# Editing a minibinder against the chaperone SicA

An arginine stands among the largely hydrophobic side chains of this site, and the starting binder meets it with a salt bridge, a hydrogen bond and an aromatic ring. The target is the chaperone protein SicA from a Chlamydiota bacterium, and the binder is a 67-residue design with two helices. Every structure and binding outcome here is a computer prediction, and none has been measured.

Target sequence: MDRLKDLIAKLSRGEGPKDLESYLEDFVPNTLLKSNTLQEAYGVSRKEMSELYKKAYDYYQENRYDQSIVLFRFLVMLNPFVTKYWMGLGSSQQLLKQYEKALHSYAIWALLDGKNPAPHFQASECYAALANRVEGNKALKEALERTTNKPVYKQLREEVERCLQQQS

Starting binder: METLEEKYDKAEKKFEKKFEKFFKKFMKSLKNGGEISEELFKELISVYGAYALSNIYFMAIIIKENR

Backbone model:
């Protein structure tokens, strides 16, 4: 944690390594190929990650989406394999009307949690806000498929069906 | 000569381009039986590296603006 904080502080003052892009393009992939996350490489504890997540979640609950985005981006950078970080990031971006960025976050959420209809439904809302009816309709159909024969998703299925009727 | 904001914008665009390419290959791979090849996993890691760079510049901008 401290090494990463120091790097970011130096960059904010124009003092960072001159070849940062080249360094990170080699360091990050090599670290992950060794089955390490940046969390592990910088020695960020599970407790520290939990505290960061709690603060990001609290900002989100307080409708402070610009602040929650800061922390969720940090969380996904440290560990990109935790679905709730991408969900929180995408939701915060959507609520700030950053729909194209939210779509990227929801796509990664969907990739990590392939049977979950929720990221596809959230993507459909972003596409609707962007006036992209073709992709919005595709996303609704992907969500609908994932609700089939799953009572836990009954309410979501009904909402998706309602949205599809409005598209027709 | 590049500002911190220009570095961030460049890094973010690089991430978006790499992610779109990766995601298309990943969805095609899932249709073919669902195993992620070592090559496709290395592509995912490259996408993550680009995103990590954009996030580092993003954090530096936030610190600069709050000084």
């Amino acid at each position: 944690m401290d090494r990463l904080k120091d790097l970011i502080a130096k960059l904010s003052r124009g003092e960072g390594p001159k070849d940062l892009e080249s360094y990170l393009e080699d360091f990050v992939p090599n670290t992950l190929l060794k089955s390490n996350t940046l969390q592990e490489a910088y020695g960020v504890s599970r407790k520290e990650m939990s505290e960061l997540y709690k603060k990001a979640y609290d900002y989100y609950q307080e409708n402070r989406y610009d602040q929650s985005i800061v922390l969720f981006r940090f969380l996904v950078m440290l560990n990109p394999f935790v679905t709730k970080y991408w969900m929180g990031l995408g939701s915060s971006q959507q609520l700030l009307k950053q729909y194209e960025k939210a779509l990227h976050s929801y796509a990664i959420w969907a990739l990590l949690d392939g049977k979950n209809p929720a990221p596809h439904f959230q993507a459909s809302e972003c596409y609707a806000a962007l006036a992209n009816r073709v992709e919005g309709n595709k996303a609704l159909k992907e969500a609908l498929e994932r609700t089939t024969n799953k009572p836990v998703y009954k309410q979501l299925r009904e909402e998706v069906e309602r949205c599809l009727q409005q598209q027709s | 000569m590049e500002t911190l904001e220009e570095k961030y914008d460049k890094a973010e665009k690089k991430f978006e381009k790499k992610f779109e390419k990766f995601f298309k290959k990943f969805m095609k791979s899932l249709k073919n039986g669902g195993e992620i090849s070592e090559e496709l996993f290395k592509e995912l890691i490259s996408v993550y590296g680009a995103y990590a760079l954009s996030n580092i510049y993003f954090m530096a901008i936030i610190i600069k603006e709050n000084r």

That arginine is the target's Arg73. Each step edits the binder and compares the result with the best design so far.

## Lys10Tyr

Lys10, in the binder's first helix, has no steady partner on the target. Does a tyrosine here help or hurt?

Neither: predicted binding is about the same, and the starting design stays. The ring only grazes the target's Glu21, probably too little contact to matter.

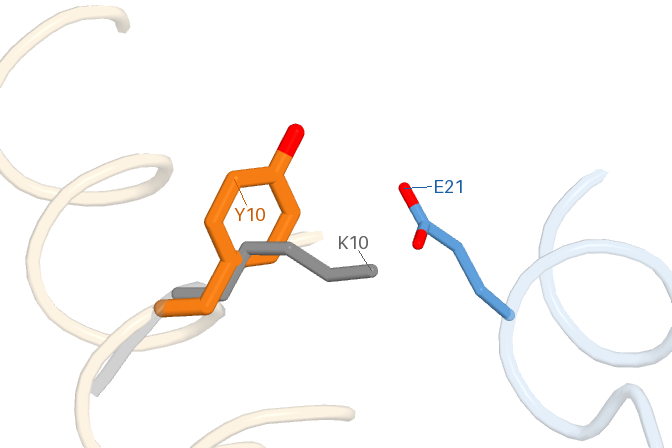
Lys10Tyr beside the target's Glu21, with the old side chain gray, the new one orange and target residues blue. Throughout, dashed lines are the polar contacts of just the one model drawn; only those that persist from model to model count as bonds in the text.

## Lys14Pro/Phe23Leu/Arg67Tyr

In the first helix, Lys14 forms salt bridges with the target's Glu21 and Glu25, and Phe23 rests on its Ala107. The binder's terminal Arg67 hydrogen-bonds to the backbone of target Ser12 and lies against the like-charged Arg13. How does the triple variant compare?

It is predicted to bind more weakly and is set aside. No reliable placement on the target emerges. Proline cannot form salt bridges and tends to disrupt helices, making it a plausible culprit, but the edits are not tested separately.

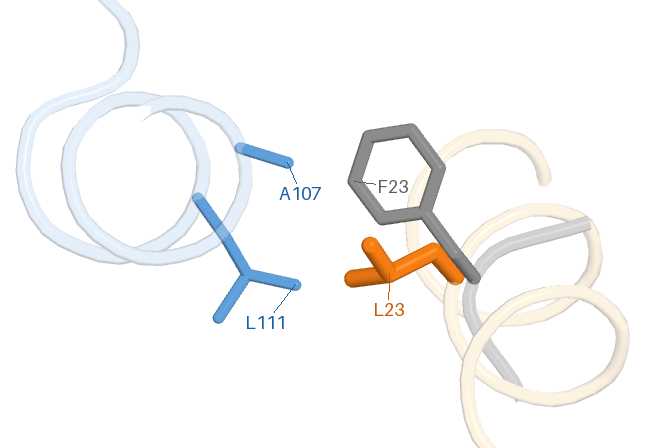
Phe23Leu near the target's Ala107 and Leu111, with the variant laid onto the earlier design's pose.

## Leu44Phe

Leu44, in the second helix, makes no lasting target contact. True or false: phenylalanine here costs the binder some binding?

False; predicted binding improves, and the edit is kept. Phe44 reaches the target's Phe81, Ile108 and Leu111. The larger ring seems to span a gap to a hydrophobic patch that leucine falls short of.

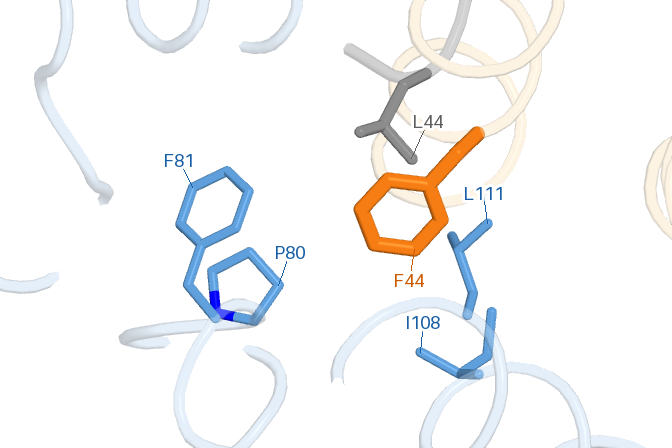
Leu44Phe with the target's Pro80, Phe81, Ile108 and Leu111.

## Ile56Leu

Ile56, farther along that helix, touches the target's Met77. Does swapping it for its isomer leucine help or hurt?

It helps in the prediction and is carried forward. Leu56 retains Met77 and adds the target's Ile8 and Leu20. With size unchanged, shape is the likely reason: leucine branches farther from the backbone, and it also suits a helix better.

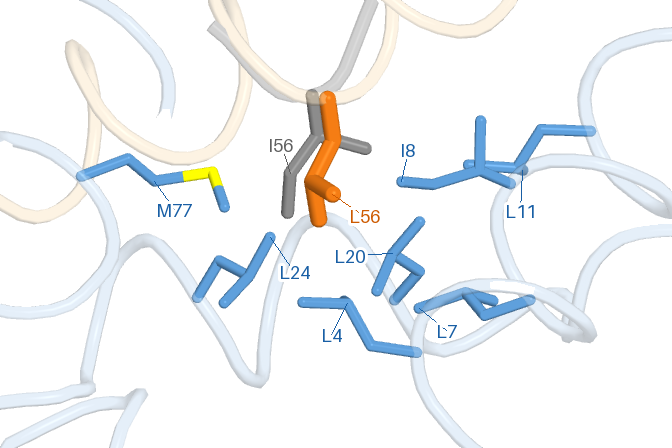
Ile56Leu among target residues including Ile8, Leu20 and Met77.

## Met59Phe

The binder's Met59 nestles against Ile8, Val70 and Phe74 of the target. How does a phenylalanine variant compare with the best design so far?

It is predicted to bind more tightly and takes over. Phe59 keeps those partners and adds the target's Arg73 and Met77, although binder Asn55 loses a hydrogen bond to the Arg73 backbone. A broad, rigid ring probably fills this hydrophobic hollow better than a flexible chain.

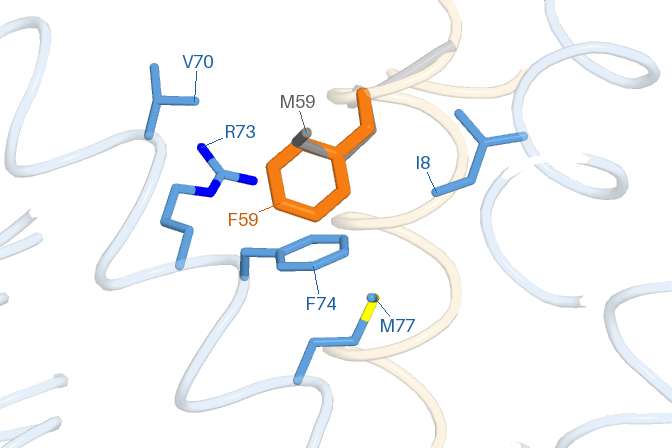
Met59Phe with the target's Ile8, Val70, Arg73, Phe74 and Met77.

## Phe41Asp

Phe41, in the second helix, leans on the target's Phe81. True or false: aspartate here costs binding?

True; predicted binding falls sharply, so Phe41 stays. The model finds no convincing arrangement for the complex. A short, charged side chain is presumably a poor substitute for a ring in hydrophobic surroundings.

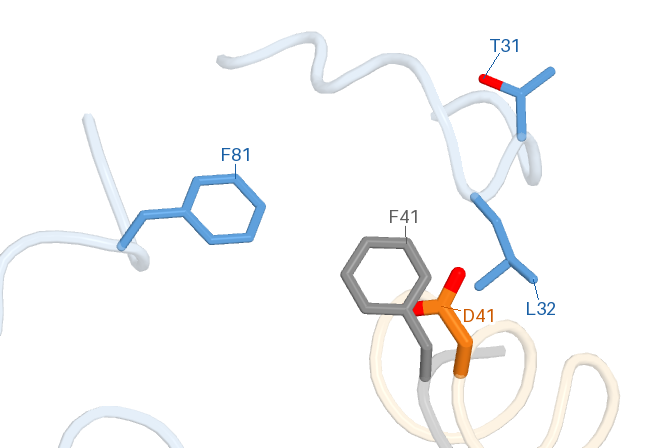
Phe41Asp near the target's Thr31, Leu32 and Phe81, with the variant laid onto the earlier design's pose.

## Ala52Val

Ala52, in the middle of the second helix, just brushes the target's Leu38 and Met77. Does valine help or hurt?

It helps, by the model's estimate, and joins the design. Val52 settles against both residues and also reaches the target's Leu24 and Val28. Its extra methyl groups appear to occupy space that alanine leaves empty.

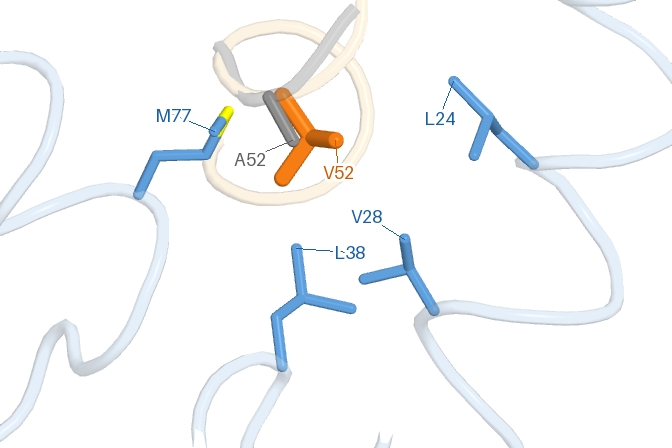
Ala52Val with the target's Leu24, Val28, Leu38 and Met77.

## Phe41Lys

In the best design so far, Phe41 now shows no steady target contact. How does a lysine variant compare?

It is predicted to bind far more weakly and is dropped. Lys41 finds no partner either, and binder Asn55 stops packing against the target's Arg73. These contacts hardly explain so large a loss. Since both charges fare badly here, the ring may support the binder's own fold or its hydrophobic face.

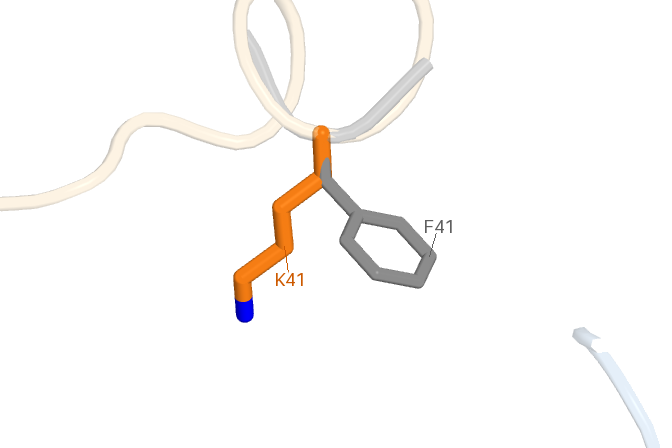
Phe41Lys, with no target residue close enough to be drawn.

## Gly34Asn

Gly34 lies in the loop between the binder's helices, with no regular target contact. True or false: asparagine here costs binding?

True; the predicted loss is large, and glycine stays. Asn34 merely skims the target's Arg146, while binder Phe22 gains target Ile108 and binder Leu56 loses target Leu7. Those shifts give no clear explanation. The loop may rely on backbone angles that glycine adopts most easily.

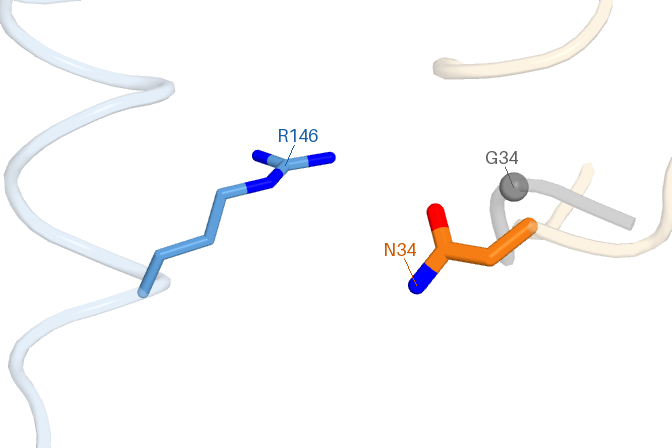
Gly34Asn beside the target's Arg146.

## Glu12Tyr

Glu12, in the first helix, makes the salt bridge with the target's Arg73. Does tyrosine help or hurt?

It hurts predicted binding and is not kept. Tyr12 lies against the target's Lys101 instead, and binder Phe19, Leu30 and Tyr51 lose their respective contacts with target Ile108, His120 and Val76. The neutral ring apparently cannot make up for the charge pair.

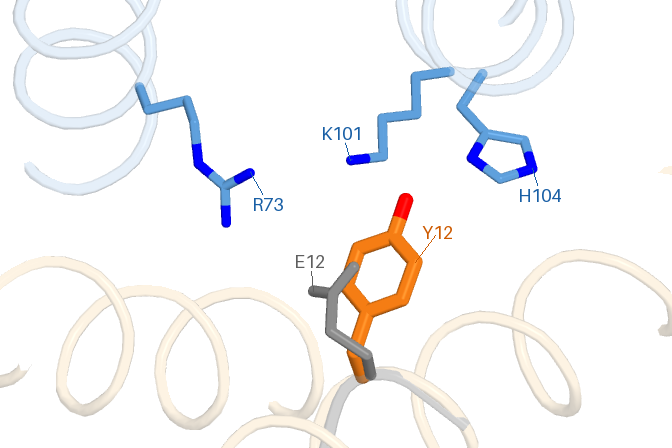
Glu12Tyr with the target's Arg73, Lys101 and His104.

## Ile45Ala/Ser54Ala/Arg67Gln

In the second helix, Ile45 covers the target's Pro29 and Leu32, and Ser54 is just within reach of its Arg73. The binder's Arg67 still bonds to the backbone of target Ser12. How does this variant compare?

Its modelled binding is weaker, so it is discarded. Ala45 touches the target's Pro29 and Leu33, Ala54 remains marginal, and Gln67 lacks the hydrogen bond. Binder Phe44 also shifts from target Phe81 toward Leu32. Reduced hydrophobic bulk and the missing bond could each contribute.

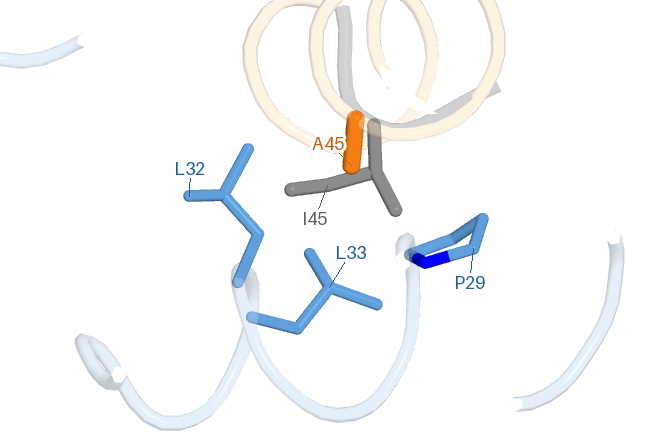
Ile45Ala with the target's Pro29, Leu32 and Leu33.

## Phe58Met

The binder's Phe58 lies across the target's Val70 and Arg73. True or false: methionine here costs binding?

False; predicted binding is about unchanged, and with no gain Phe58 stays. Met58 keeps only Arg73, which picks up hydrogen bonds from binder Ser54 and Asn55 and contact with binder Tyr51. These gains may offset the losses, which include the bond from binder Arg67 to target Ser12.

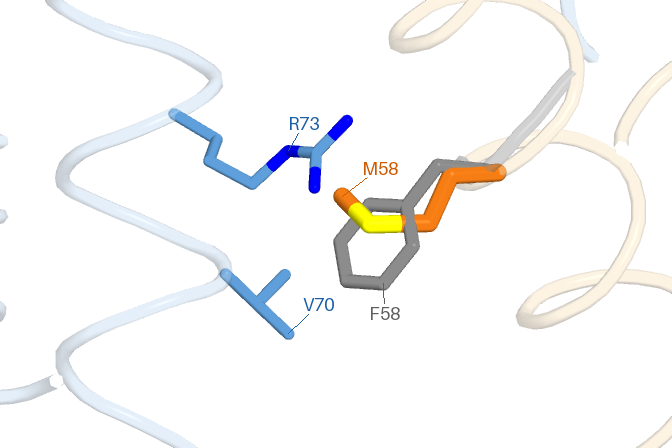
Phe58Met with the target's Val70 and Arg73.

## Lys64Met

Lys64, near the end of the second helix, makes only glancing contact with the target's Ser12. Does methionine help or hurt?

It hurts, according to the model, and lysine remains. Met64 is just as peripheral, while binder Arg67 loses its hydrogen bond to the Ser12 backbone. That bond also vanishes with Phe58Met at no evident cost, so the contacts leave this result largely unexplained.

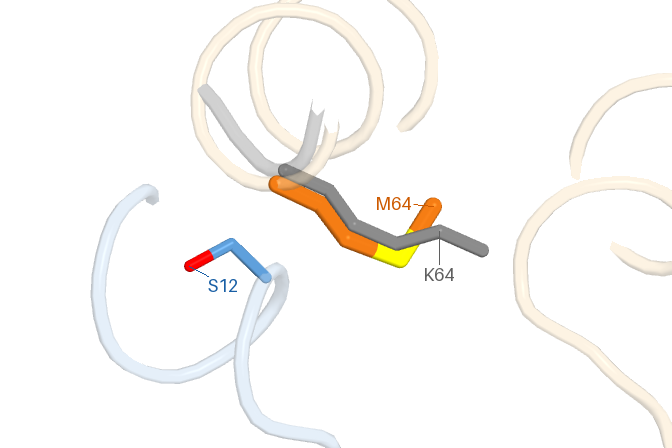
Lys64Met beside the target's Ser12.

## Gly34Asn/Ser46Lys/Phe58Asp

Neither Gly34 in the loop nor Ser46 in the second helix steadily touches the target, whereas Phe58 contacts its Val70 and Arg73. How does this combination compare?

It is predicted to bind more weakly and is left behind. Asn34 meets the target's Gly114, and Lys46 finds no partner. Asp58 gives up Val70 and forms a salt bridge with Arg73, but binder Glu12 loses its own, so one charge pair replaces another. Gly34Asn is already unfavorable alone, so the loss cannot be pinned on aspartate.

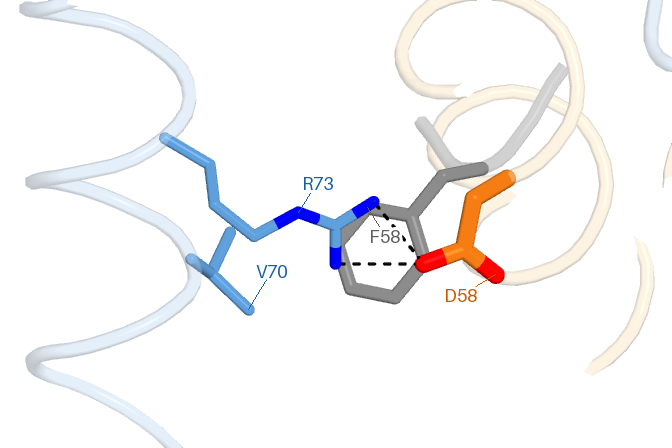
Phe58Asp with the target's Val70 and Arg73.

## Lys25Val/Tyr48His/Gly49Ala

Lys25, in the first helix, has no steady target partner. In the second, Tyr48 contacts the target's Val28, Leu32, Met77 and Pro80 and hydrogen-bonds to the Met77 backbone, while Gly49 hardly reaches Val28. True or false: these edits together cost binding?

False; predicted binding improves, and all are adopted. Val25 stays clear of the target. His48 gives up Val28 but keeps the other contacts and the hydrogen bond, while Ala49 sits against the target's Val28 and Pro29. The smaller ring and added methyl may share the space better, and alanine favors a helix more than glycine does, but no edit can be credited alone.

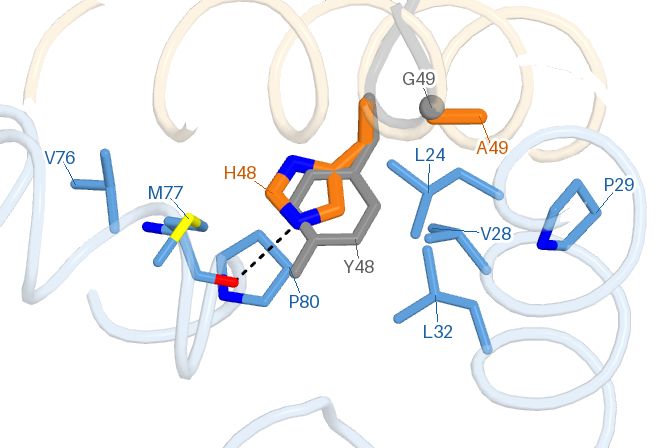
Tyr48His and Gly49Ala among target residues including Val28, Pro29, Leu32, Met77 and Pro80.

## Phe23Gln/Phe44Lys/Leu53Phe

The binder's Phe23 touches target Ala107. Its Phe44 rests among the target's Pro80, Phe81, Ile108 and Leu111, and its Leu53 meets target Leu20, Glu21 and Leu24. Do these edits help or hurt?

They hurt predicted binding badly and are dropped. The model cannot place the variant with any confidence. Putting polar side chains on hydrophobic patches is a likely cause, and Phe53 might crowd its neighbors, but their effects cannot be separated.

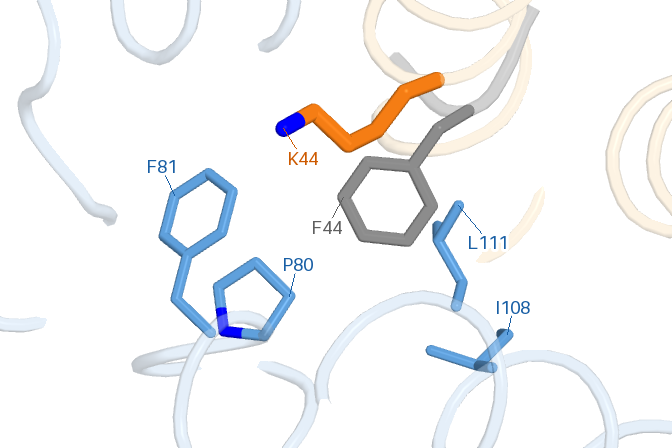
Phe44Lys with the target's Pro80, Phe81, Ile108 and Leu111, with the variant laid onto the earlier design's pose.

## The resulting design

The best design overall carries Lys25Val/Leu44Phe/Tyr48His/Gly49Ala/Ala52Val/Ile56Leu/Met59Phe. It is predicted to bind far better than the start, with a confidently modelled interface.

Final binder: METLEEKYDKAEKKFEKKFEKFFKVFMKSLKNGGEISEELFKEFISVHAAYVLSNLYFFAIIIKENR

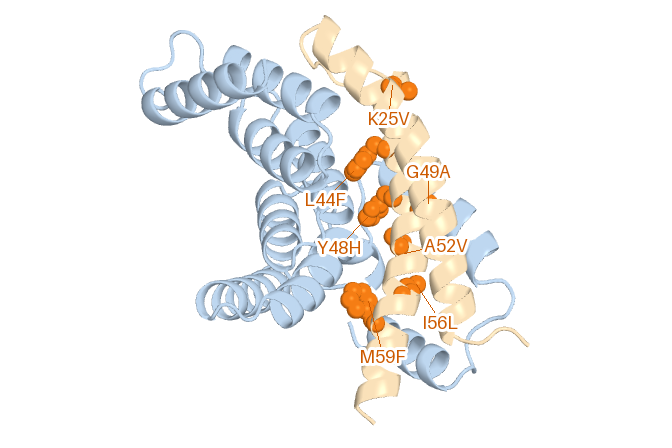
The final complex, with the target pale blue, the binder pale orange and side chains that differ from the start as orange spheres.

## What this target wants

The predictions favor a closely fitted hydrophobic face on the binder's second helix. They prefer aromatic rings at 44, against the target's Phe81, Ile108 and Leu111, and at 59, against its Ile8, Val70 and Phe74. Between these, they favor valine at 52 and leucine at 56, both beside target Met77. Binder His48, bonded to the Met77 backbone, and Ala49 are supported as part of a combined change. Position 58 accepts phenylalanine or methionine.

On the first helix, the modelled interface uses phenylalanines along the target's His104 to Leu111, and salt bridges from Glu12 to target Arg73 and from Lys14 to target Glu21 and Glu25.

The predictions argue against charge at binder position 41, tyrosine at 12, asparagine at 34 and methionine at 64, and, less directly, against polar replacements for the interface phenylalanines. They favor extra bulk where it fills a hydrophobic gap, and caution that a residue with little target contact may still matter.